# Fitting a nanobody to the loops of a cupin

On this cupin type-2 domain-containing protein, the nanobody covers a patch of loops and strands. The loops offer proline, alanine, leucine and threonine side chains, while the strands add a valine, another threonine and oppositely charged residues.

The target sequence: MEQESANFQFENGIEWEDLGGGVRRQIMGYNDDIMMVKVRFETGGVGAPHTHPHSQVTYVASGIFKFTTDGETQIVRAGDGVYMKPGVLHGCECLEAGVVIDTFTPLRKDFL

The starting nanobody: EVQLVESGGGLVQAGGSLRLSCVASGITISSDTMAWYRQPPGNERDWVATIHEEQALYADSVKGRFTVSRDNAKNTLYLQMNSLEPEDTATYYCWDTDKNIWGQGTLVTVSS

Every structure and outcome here is a computer prediction, and nothing has been measured in a lab. Numbering runs sequentially along each chain, not by an antibody scheme.

At the start, the binder's framework W47 rests on target V46, A48 and P49, and its D60 forms a salt bridge with target K66. CDR2 lies over target P49 and L89, and CDR1 reaches target T51. All mutations are in the binder, and each mutant is built on and compared with the best design so far.

## 1. H52N

In CDR2, H52 lies against target T51 and L89, so what happens when H52N swaps its ring for an amide? The mutation is predicted to be deleterious and is dropped. No reliable pose emerges, but the smaller asparagine probably covers those residues less well.

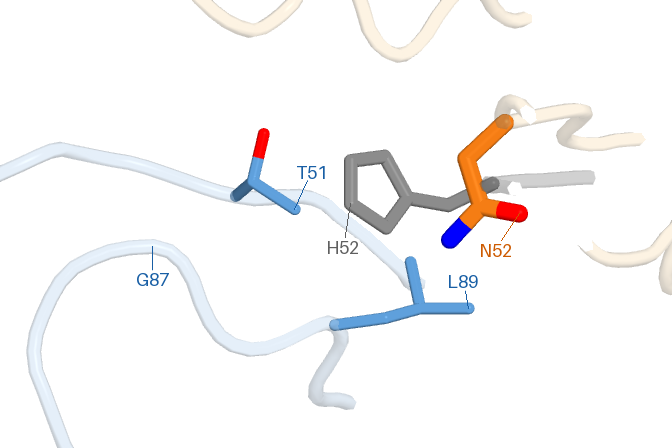
H52N near target T51, G87 and L89, with the old side chain gray, the new one orange and the target's residues blue. Only one of the repeated predictions is pictured each time, with dashes for its possible hydrogen bonds; the text goes by what most predictions agree on, which may be fewer bonds.

## 2. L57R

Can L57R replace the CDR2 leucine that touches target P49, T68 and L89? The predicted effect is strongly deleterious, so leucine stays. The binder's placement becomes uncertain, plausibly because a long, charged side chain suits this largely nonpolar patch poorly.

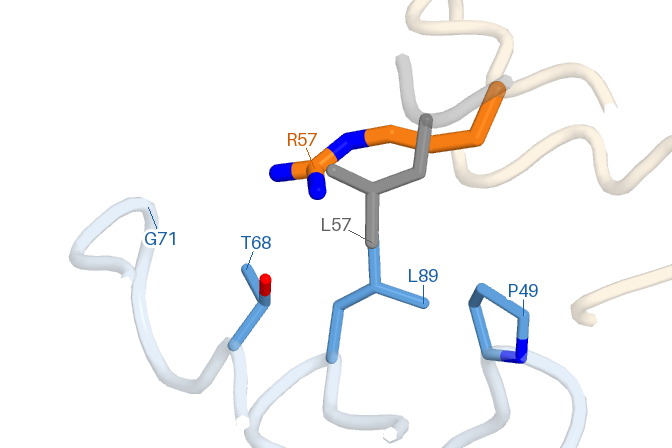
L57R beside target P49, T68, G71 and L89.

## 3. T33K+T50N+L57R

T33 in CDR1 hydrogen-bonds to target T51, and T50 in CDR2 joins L57 against target P49. How does T33K+T50N+L57R fare? It is predicted to be strongly deleterious and is discarded, with no dependable pose. L57R is very costly alone, so we learn little about its companions.

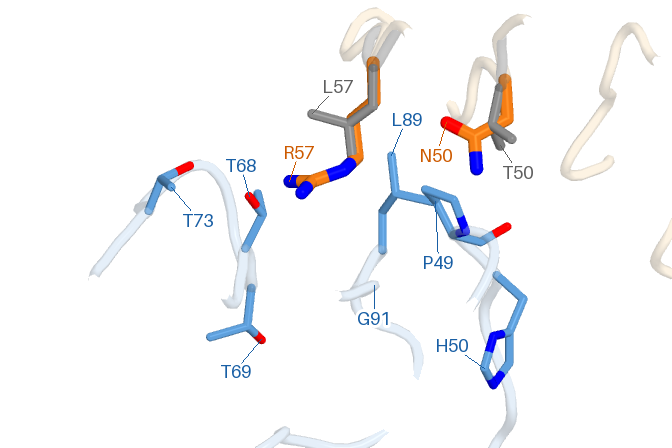
L57R and T50N, laid onto the earlier design's pose, near target P49, H50, T68 and L89.

## 4. T33S+L57D

What about T33S+L57D, which keeps a hydroxyl where T33 meets target T51 and puts an acid where L57 meets target P49, T68 and L89? This pair is also predicted to be highly deleterious and is dropped. Its contacts are unclear, though burying aspartate against proline and leucine is a likely cost.

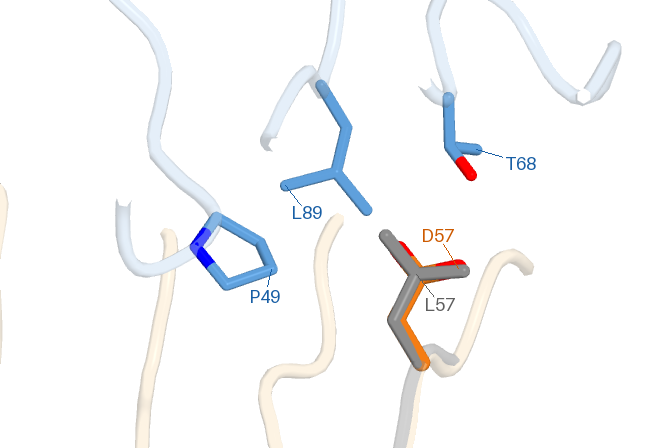
L57D, overlaid on the earlier pose, with target P49, T68 and L89.

## 5. T50I

Binder T50 sits against target P49, so how does the more hydrophobic T50I do there? It is predicted to be strongly deleterious, and threonine remains. Without a trustworthy pose, we can only infer that the extra bulk or the missing hydroxyl matters.

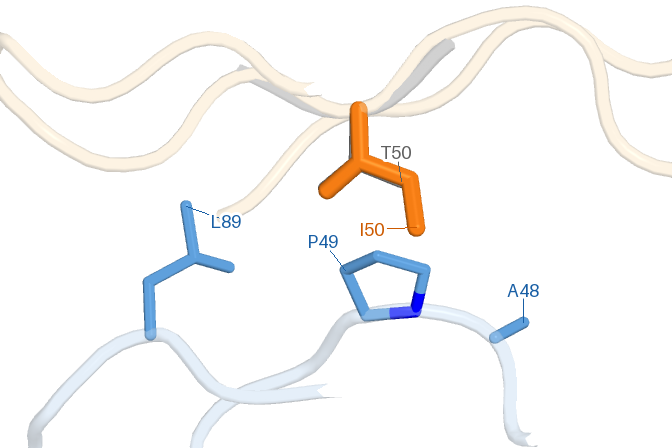
T50I, overlaid on the earlier pose, with target A48, P49 and L89.

## 6. T33V+Q55G+L57Q

Q55 in CDR2 only grazes target D70, G71 and L89. What if T33V+Q55G+L57Q removes that side chain, along with the hydroxyl facing target T51 and the leucine over target P49? The prediction is a large deleterious effect, and none is kept. The pose is unresolved, and although a polar residue at 57 is again suspect, the blame cannot be divided.

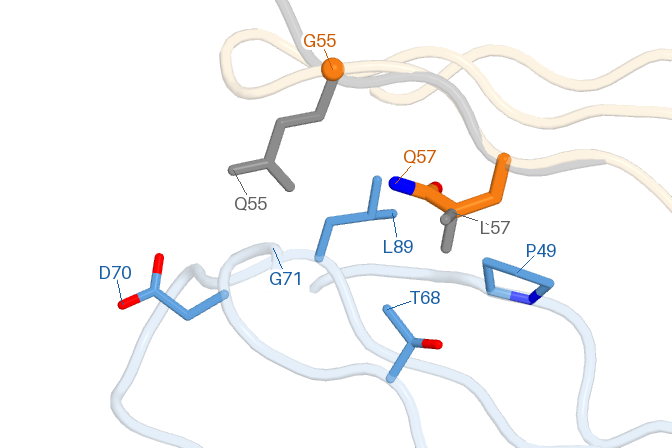
L57Q and Q55G, placed on the earlier pose, among target P49, T68, D70, G71 and L89.

## 7. T50N+Q55N+L57F

Does T50N+Q55N+L57F suit the CDR2 face that covers target P49, T68 and L89? The combination is predicted to be severely deleterious and is set aside. It cannot be placed reliably, perhaps because reshaping several neighbors spoils a close fit.

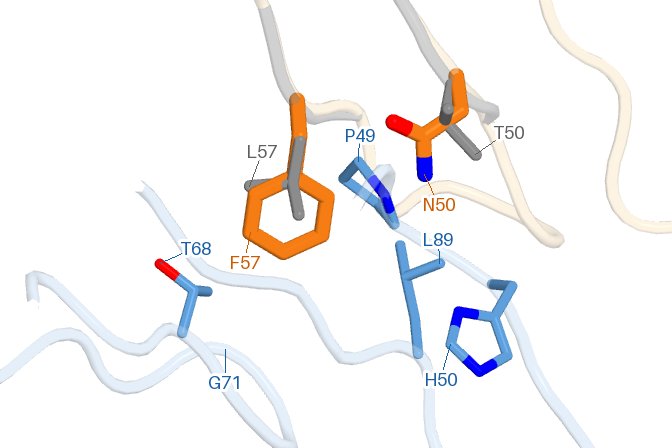
L57F and T50N, placed on the earlier pose, near target P49, H50, T68 and L89.

## 8. T50L+H52V

Binder T50 touches target P49, and H52 touches target T51 and L89. What follows when T50L+H52V makes both aliphatic? A strongly deleterious effect is predicted, and both are dropped. The geometry is uncertain, but as with T50I, added hydrophobicity seems no substitute for threonine's size and hydroxyl.

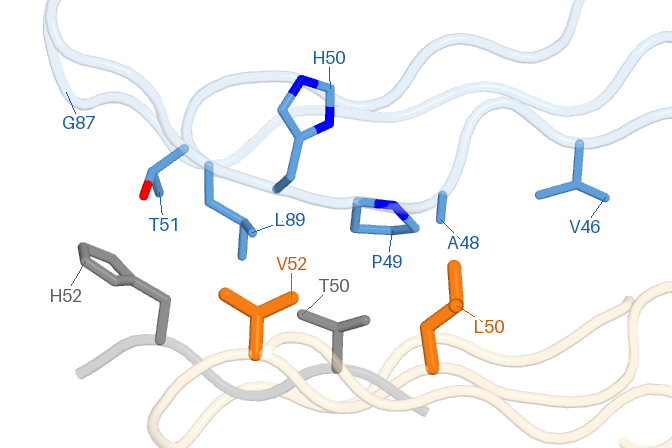
H52V and T50L with target A48, P49, T51 and L89.

## 9. T50R+D98G

D98 in CDR3 brushes target T51. How does T50R+D98G, which also replaces the threonine against target P49, turn out? It is predicted to be highly deleterious, so the starting design stands. No convincing pose results; arginine may be too large for position 50, though D98G could contribute.

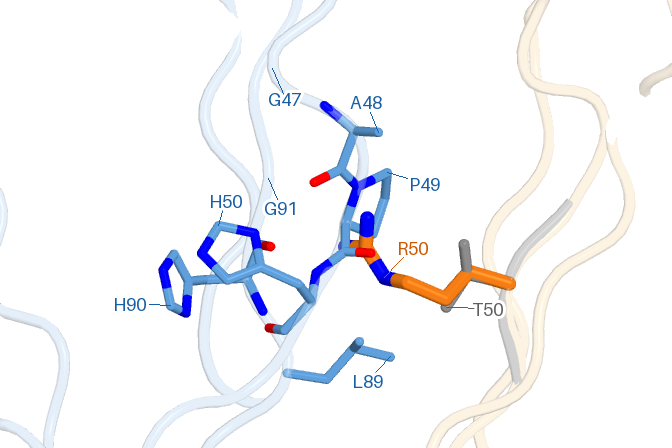
T50R, laid onto the earlier pose, near target A48, P49, H50 and L89.

## 10. A59H

A59 in CDR2 has no consistent contact with the target, so does A59H matter? It is predicted to be beneficial, and this mutant becomes the best design so far. The histidine lightly touches target V46 and E93. It may extend the interface onto the strands, although such faint contact is a thin explanation.

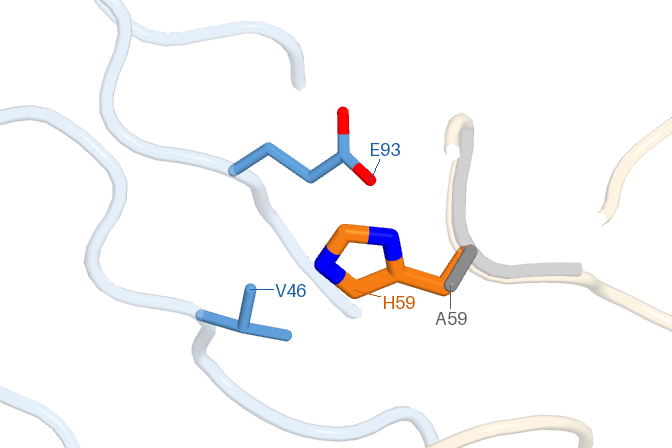
A59H beside target V46 and E93.

## 11. T33V

Valine has threonine's shape without its hydroxyl, so what does T33V alone do where T33 hydrogen-bonds to target T51? Its predicted effect is strongly deleterious, and it is not kept. The pose is no longer well defined, which suggests that the bond helps to position this design.

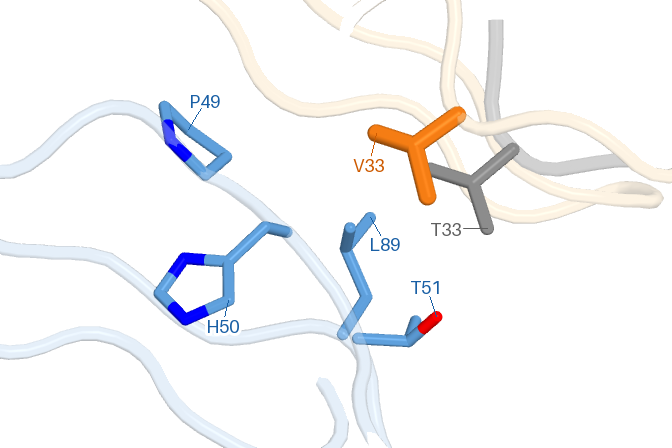
T33V with target P49, H50, T51 and L89.

## 12. L57F

Can L57F alone supply an aromatic ring in place of the leucine on target P49, T68 and L89? The swap is predicted to be deleterious, so L57 stays. Phenylalanine keeps P49 and L89 but loses T68, and the binder shifts.

Binder E44 now meets target D18, while binder T97 touches target H50 and hydrogen-bonds to the backbone of target T51. In exchange, T33 loses its hydrogen bond to T51, H52 its packing there, and D60 its salt bridge with target K66. The ring apparently cannot fit without disturbing the rest.

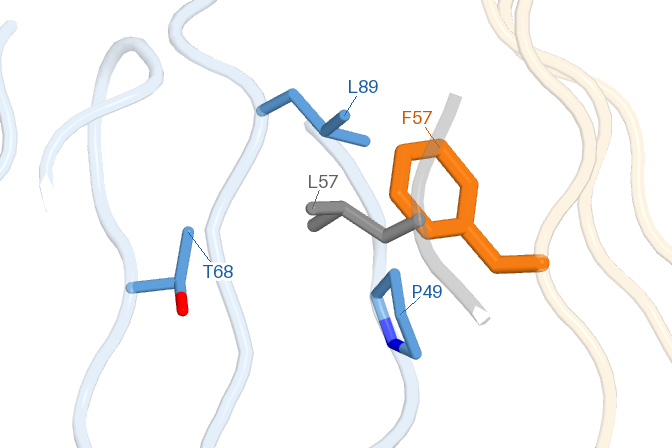
L57F against target P49, T68 and L89.

## 13. T33V+H52L

What if T33V+H52L makes both the hydrogen-bond partner of target T51 and the histidine beside it nonpolar? The pair is predicted to be deleterious and is left behind. The penalty is milder than for T33V alone, hinting that a hydrophobic residue at 52 helps, but there is no reliable pose to show how.

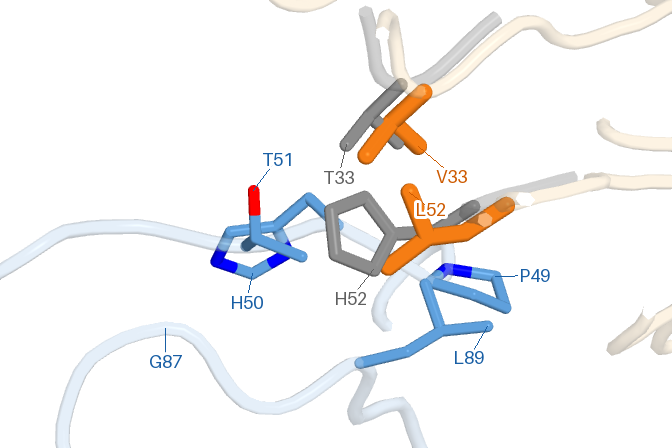
T33V and H52L near target P49, T51, G87 and L89.

## 14. S31D+H52F+T97Q

S31 in CDR1 and T97 in CDR3 make no lasting target contact, while H52 rests on target T51 and L89. What does S31D+H52F+T97Q bring? It is predicted to be beneficial, and all three mutations join A59H in the best design so far.

F52 covers the same residues as histidine did, and D31 stays out of steady contact. Q97 touches target H50 and hydrogen-bonds to both the backbone and side chain of target T51, while binder Q55 gains a hydrogen bond to the backbone of target G71. Glutamine's reach and a less polar ring may both help, but no mutant separates them.

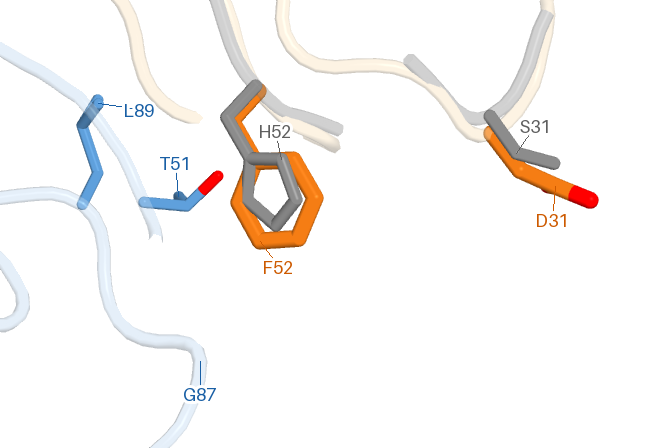
H52F and S31D, shown with target T51, G87 and L89.

## 15. T33V

With Q97 also bonded to target T51, can T33V now do without threonine's hydrogen bond to that residue? The mutation is still predicted to be deleterious, though less severely, and is not adopted. Valine rests against T51, but Q97 loses its bond to that side chain, and binder T50 loses one to the backbone of target P49. The T33 hydroxyl seems to support a wider polar network.

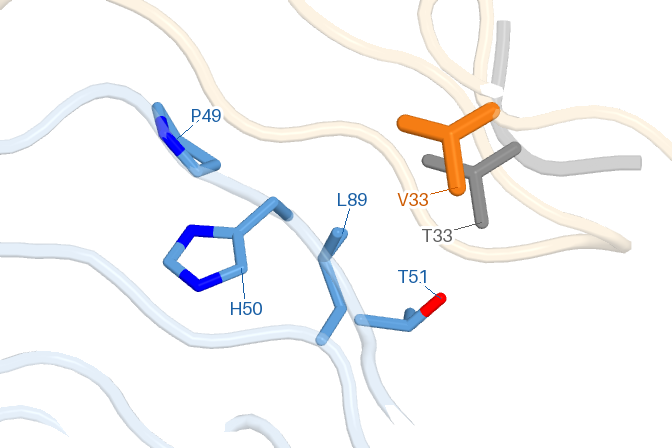
T33V among target P49, H50, T51 and L89.

## 16. T33V+K99G

K99 in CDR3 has no regular partner on the target. What happens when T33V+K99G removes its side chain together with the hydroxyl bonded to target T51? The pair is predicted to be beneficial, and both are carried forward.

V33 contacts target T51 and L89, and binder Q55 settles against L89 too, although T50 loses its backbone bond to target P49 and Q97 its contact with target H50. Since T33V alone is deleterious in the same design, K99G makes the difference. Yet G99 has no steady contact that explains this; glycine may let CDR3 adjust.

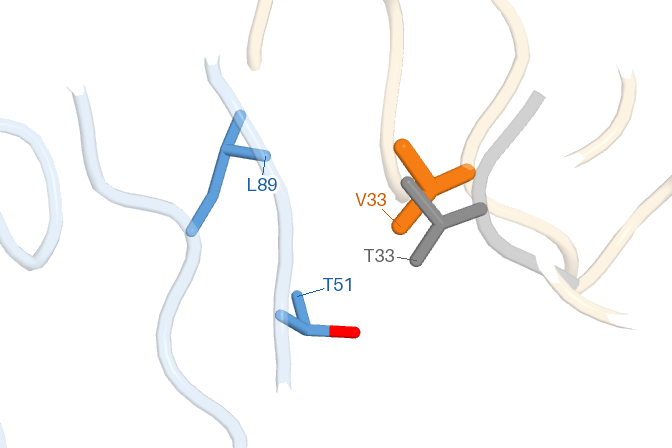
T33V next to target T51 and L89.

## What the predictions favor

The best design overall carries S31D+T33V+H52F+A59H+T97Q+K99G. It is predicted to be far better than the start, with moderate confidence in its modelled interface.

Its sequence: EVQLVESGGGLVQAGGSLRLSCVASGITISDDVMAWYRQPPGNERDWVATIFEEQALYHDSVKGRFTVSRDNAKNTLYLQMNSLEPEDTATYYCWDQDGNIWGQGTLVTVSS

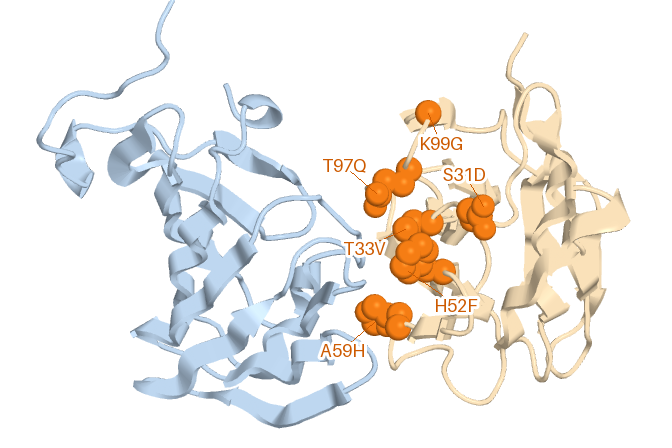
The whole final complex, with the target pale blue, the binder pale orange and side chains that differ from the start as orange spheres.

The predictions favor closely fitting, mostly nonpolar cover for target P49 and L89: leucine at binder position 57, a small threonine at 50 and a ring at 52, which is phenylalanine in the best design. Around this center, binder Q97 hydrogen-bonds to target T51, while Q55 and E44 reach the backbones of target G71 and G21, respectively. Framework W47 and the salt bridge from D60 to target K66 also carry the interface, though neither is tested by mutation.

They disfavor charged, polar or bulkier replacements for L57, larger residues at 50 and asparagine at 52, although several of these appear only in combinations. At position 33, they favor keeping threonine's hydroxyl unless valine comes with glycine at 99.